How does a small protein hold on to a surface where greasy side chains lie among polar and positively charged ones? That was the problem posed by the phosphocarrier protein HPr from Bacillota, whose site offered methionines and an isoleucine alongside serines, glutamines and arginines.

The target sequence was: MSIEKSVEIKNRTGLHARPAAQFVQKAGQFESKINIIHEGKEVNAKSIMGVMSLGAGKGNTITIKAEGEDSEQAVKELVDFVEVEMLKEDEG

The starting binder, a 94-residue minibinder, was: SEEEAIYRVAALVKEIYEYVQSIPPYSPGLRKAKKEASDRLSAKIAKKLLEGTLTPEEARRIRRRVMRKVARKFRKKYGVTLKVPDGDDDDDDD

Computed backbone of the complex, before any changes:
């Protein structure tokens, strides 16, 4: 099953540094194939090098696309991570 | 500043990613070797980011190692010539 959703990045450093590594770690917990799309570039969400290469930062909108049996849960949890957990890192 | 270091590391990681992605997937063996190298580098980089130990200096060391050793190994073992970026001017620095 294939599903996708878009989410705006609101944390100070975006998909860089530790928040990006935590995102990739969480994405790796799902069986689905998960990609991130930003400005026409599509990368494997389970690869820290790919994710950081997007250059996605505060104010950018990314699309999280998952294909697999757990794709709905994967997209839901990863969107929540971007909206909630990554923003918490701004205080650290 | 801390934010400047974060974005400098990001730029270096992007260079490493693009270098590895430039490896041609001409055969199942080469495709597998490319994926294994990419996975190993990603795991190393992710670990250092989670630990807070990936500095611009360490990222430059990783880039240098990738360009030297991976390029040589792929040329020698698979006959694939990888481009060595002209940005090697810091190769012997430090």

Every structure and every shift in binding was computed, and none was checked by measurement.

The binder presented two helices. The first ran from the target's R12 loop to its M49 and S53, while the second lay over target S47, I48 and A21. Each mutant was compared with the parent sequence, meaning the best design up to that point.

We began with K14->S and I16->R, which yielded a binder predicted to grip far less firmly. Binder K14 had rested on target S53, and I16 had grazed target M49. The mutant had no reliable pose, so we could not tell whether the shortened lysine or the new charge mattered more.

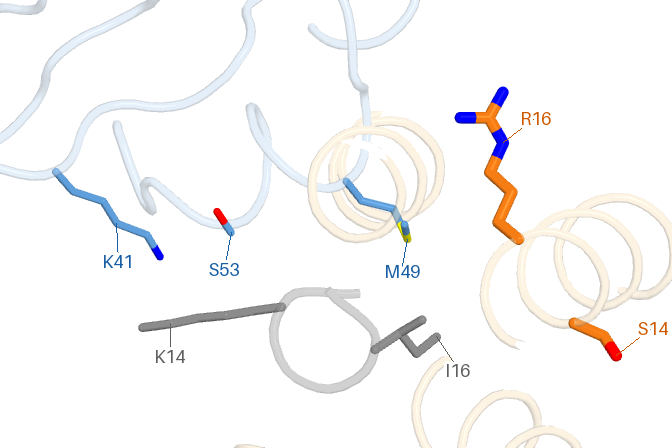
K14->S and I16->R overlaid on the parent's pose near target K41, M49 and S53, with old side chains gray, new ones orange and target residues blue. Dashes in these pictures mark polar contacts in a single prediction; the text goes by what most predictions agree on, which may be fewer bonds.

After A10->N and S42->W, the binder showed a large loss in predicted affinity. A10 had sat against target H16, and S42 had hydrogen-bonded to target S47. No convincing complex emerged, perhaps because one or both larger side chains lacked room.

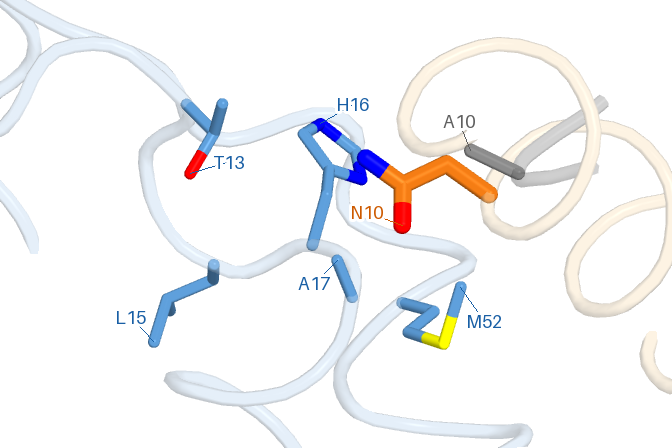
A10->N overlaid on the parent's pose near target T13, H16 and A17.

The I45->V change seemed to hurt in the predictions. Isoleucine had touched both I48 and M49 on the target, whereas valine reached only I48. That missing methyl group probably helped fill the hydrophobic center of the interface.

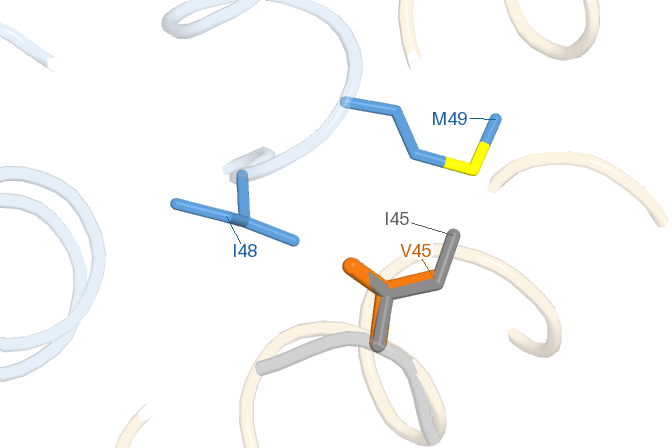
I45->V beside target I48 and M49.

Together, V13->I and S42->T gave a much weaker predicted grip. V13 had nestled against target M49 and M52, with S42 bonded to target S47. Each mutation added just one carbon, yet the model found no dependable pose, suggesting a tight fit in at least one place.

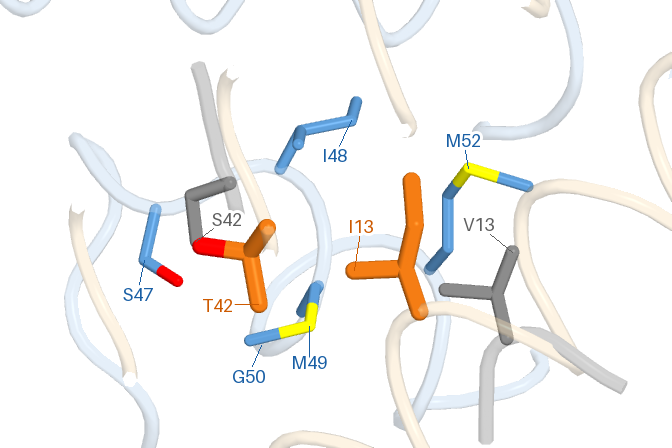
V13->I and S42->T overlaid on the parent's pose near target S47, M49 and M52.

After S42->D, the binder showed a gain in predicted affinity. Aspartate kept the hydrogen bond to target S47, added bonds to the backbone of I48 and M49, and packed against that whole stretch. A target helix begins there, and a carboxylate is well suited to capping the free amide groups at a helix's start, which likely explained the gain. This mutant became the parent sequence.

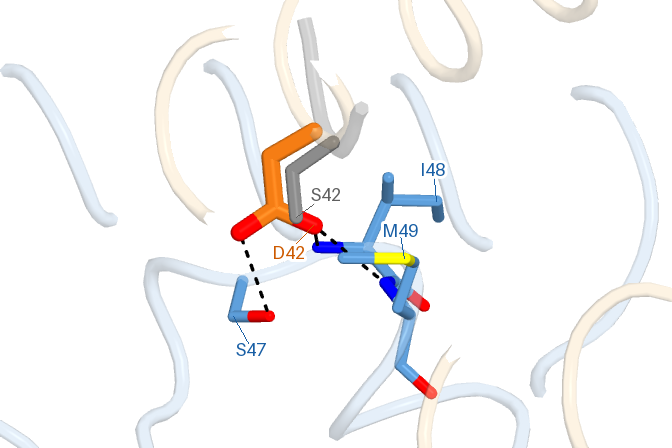
S42->D beside target S47, I48 and M49.

The pair L41->E and L50->Y seemed to hurt predicted binding badly. L41 had covered target M49, while L50 had lain against target A21 and Q22, its backbone bonded to R18. The mutant could not be placed reliably. A charge against methionine may have been costly, though the bulkier tyrosine could also have contributed.

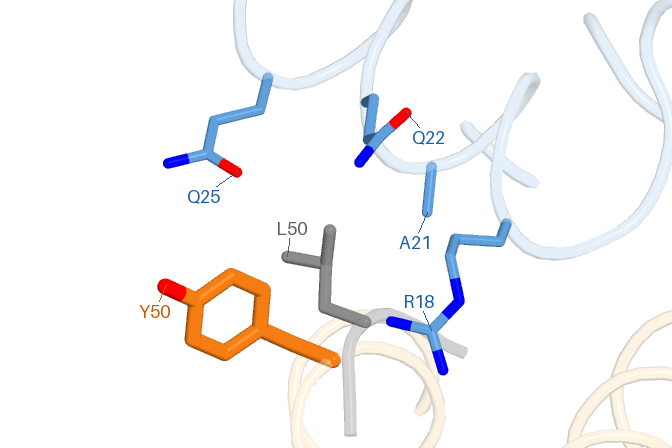
L50->Y beside target R18, A21, Q22 and Q25.

A10->E with L49->K produced a binder expected to hold on far less firmly. A10 had met target H16, and L49 had occupied a nonpolar patch formed by target A17, A21 and I48. No trustworthy pose remained, plausibly because burying charges means stripping away their water.

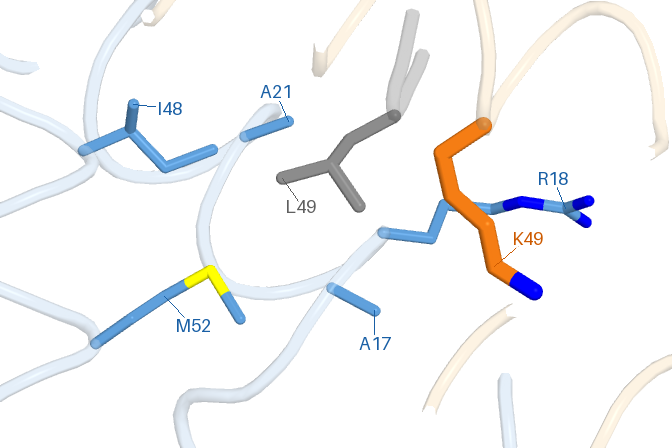
L49->K beside target A17, A21, I48 and M52.

After Y7->E and L49->D, predicted affinity fell steeply. The parent's Y7 had leaned on target H16, with L49 in its nonpolar patch, and the mutant had no well-defined pose. That patch apparently welcomed neither sign of charge, although each had been tested alongside a second mutation.

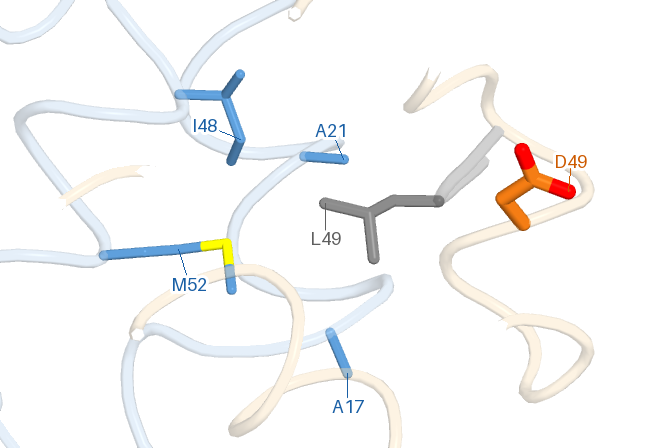
L49->D overlaid on the parent's pose near target A17, A21, I48 and M52.

The E3->D and I6->L changes seemed to do nothing to predicted binding. Aspartate gave up glutamate's packing against target R12 but kept the salt bridge, and leucine touched target T13 and A17 as isoleucine had. Preserving the chemistry appeared sufficient at this edge, and we kept the parent sequence.

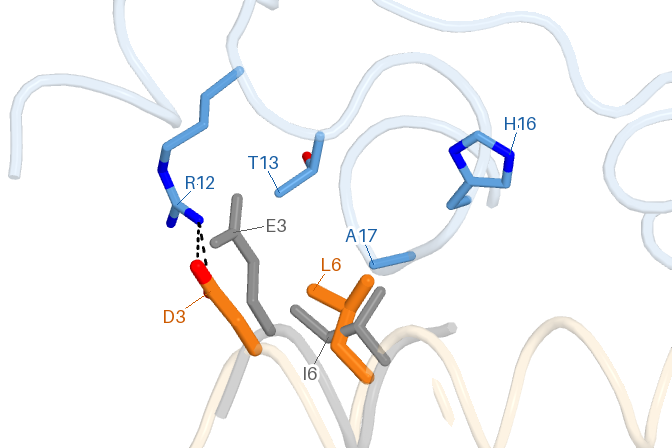
E3->D and I6->L beside target R12, T13, H16 and A17.

Y7->G with L50->F yielded a weaker predicted grip. Glycine lost tyrosine's contact with target H16, whereas phenylalanine retained leucine's contacts with target R18, A21 and Q22. Glycine also tends to destabilize helices, making it the likelier cause, but the two were not separated.

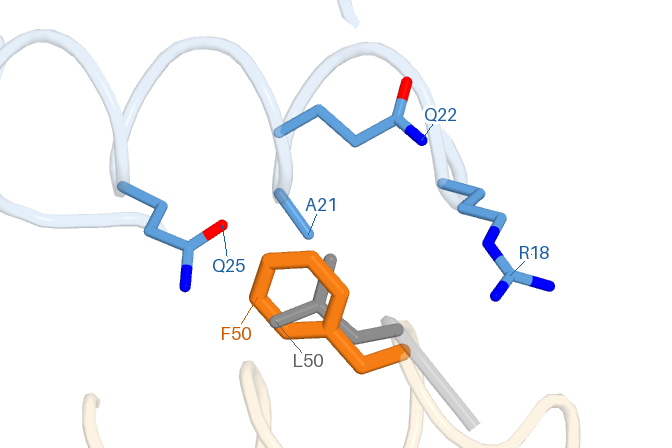
L50->F beside target R18, A21, Q22 and Q25.

After K14->R and L49->V, the binder suffered a large loss in computed affinity. Arginine still rested on target S53. Valine, however, touched target M52 instead of A17, A21 and I48, and the neighboring binder L50 lost target Q22. This suggested that position 49 needed leucine's reach as well as its hydrophobicity.

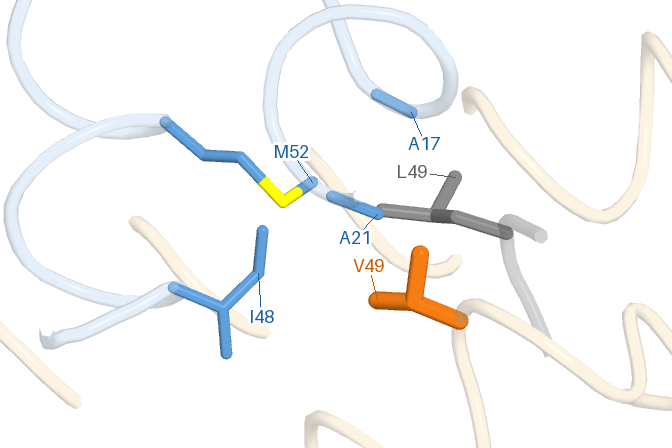
L49->V beside target A17, A21, I48 and M52.

The Y7->L and A59->L changes seemed to help, by prediction. Leucine 7 only brushed target H16, where tyrosine had packed, and position 59, in the binder's third helix, made no lasting target contact before or after. The contacts did not explain the gain, and neither mutation could claim it alone. Both entered the parent sequence.

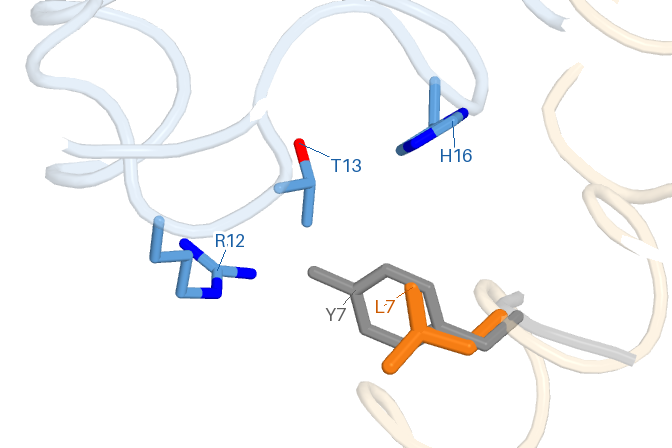
Y7->L beside target R12, T13 and H16.

K14->Q and A46->K gave a binder predicted to grip much less firmly. Glutamine kept the contact with target S53 and removed a positive charge near target K41, which ought to have been harmless. Lysine 46 touched target V24 as well as alanine's partner I48, while binder D42 lost its packing on target M49. A long, charged side chain may have disturbed the seating of the second helix.

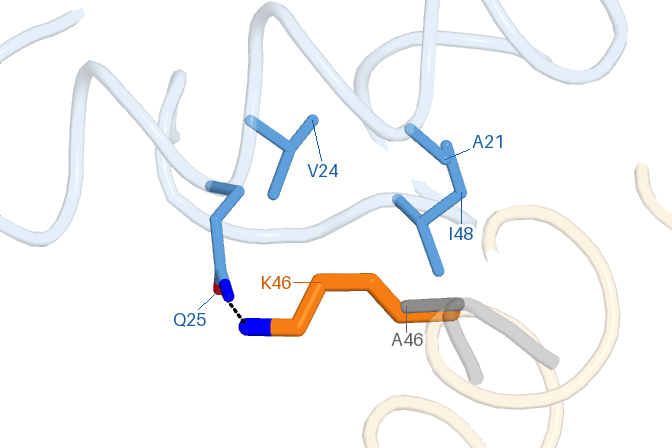
A46->K beside target A21, V24, Q25 and I48.

After A46->S, predicted affinity was on a par with the parent sequence, which we retained. Serine lay against target I48 just as alanine had, so a little polarity seemed acceptable in a side chain that stayed small.

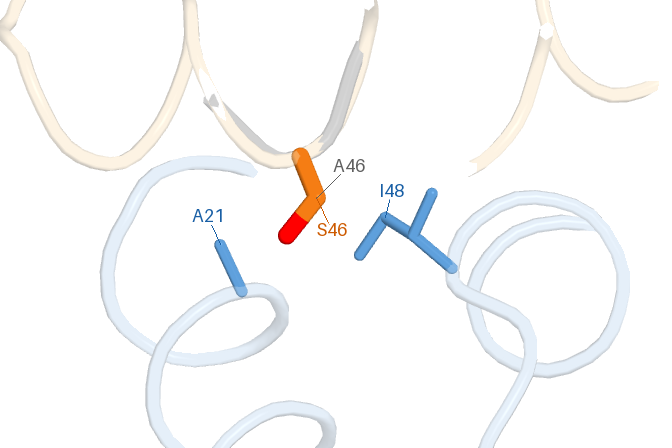
A46->S beside target A21 and I48.

The A37->I and A43->E changes seemed to make no difference to computed binding. Both positions lay in the second helix without steady target contacts, before or after. Binder D42 lost its packing on target M49, evidently at little cost, and the parent sequence stayed.

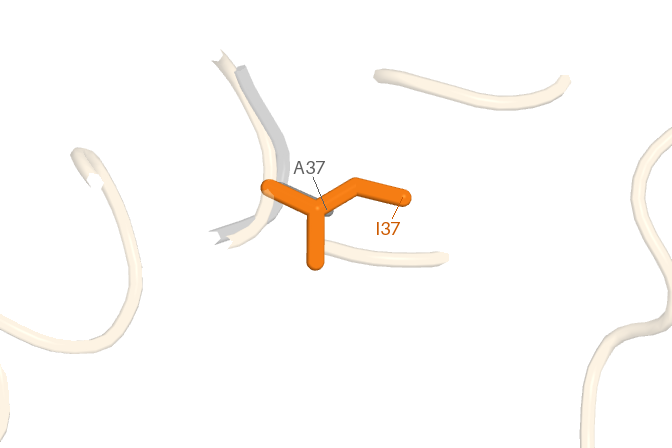
A37->I, with no target residue close enough to draw.

R8->I with D94->N yielded a binder expected to grip less firmly. Neither position, one in the first helix and one at the chain's end, made lasting contact with the target in either design, so the contacts left this loss unexplained.

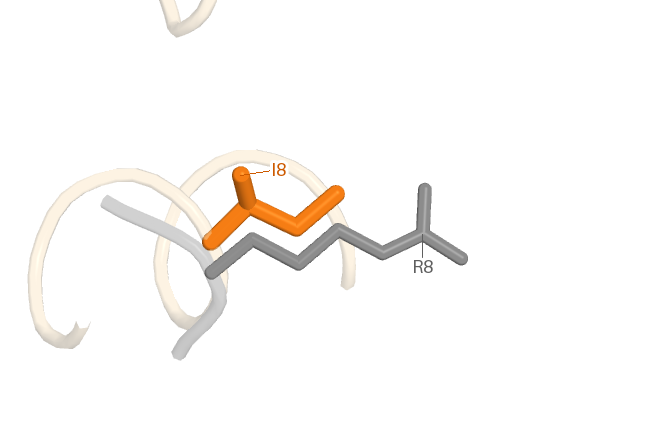
R8->I, with no target residue close enough to draw.

After P24->E, the binder showed about the same predicted affinity as its parent and was not carried forward. Neither proline nor glutamate engaged the target from this loop, consistent with the unchanged outcome.

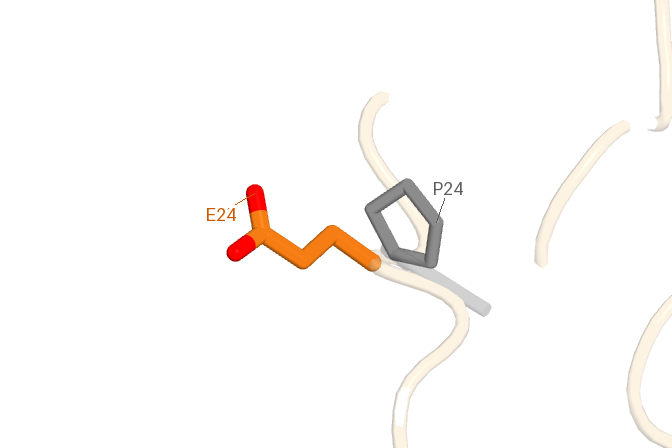
P24->E, with no target residue close enough to draw.

The best design overall therefore carried S42->D, Y7->L and A59->L. It had a confidently modelled interface and was predicted to bind far better than the start.

Its sequence was: SEEEAILRVAALVKEIYEYVQSIPPYSPGLRKAKKEASDRLDAKIAKKLLEGTLTPEELRRIRRRVMRKVARKFRKKYGVTLKVPDGDDDDDDD

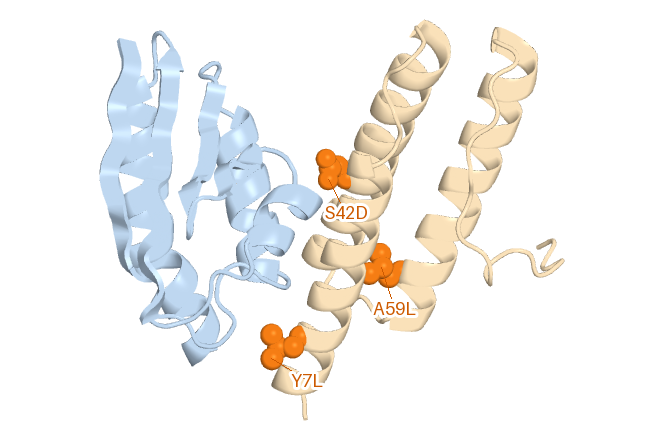
The final complex, with the target pale blue, the binder pale orange and the side chains that differ from the start as orange spheres.

So what did this target want? The predictions favored a close-fitting hydrophobic center: binder V13, Y17, L41 and I45 around target M49, and L49 against target A17, A21 and I48, with L50 alongside. Next to that center they favored aspartate at binder position 42, bonding to target S47 and the helix backbone beyond it. They also favored an acid at position 3 facing target R12, a branched nonpolar residue at 6, and small residues at 10 and 46. Leucine at 7 and 59 was favored as a pair, for unclear reasons.

The predictions argued against shortening I45 and, less directly because those mutations came in pairs, against shortening L49, putting charge at 41, 46 or 49, or crowding 10, 13 and 42. The one charge they clearly rewarded adding had hydrogen-bond partners waiting for it.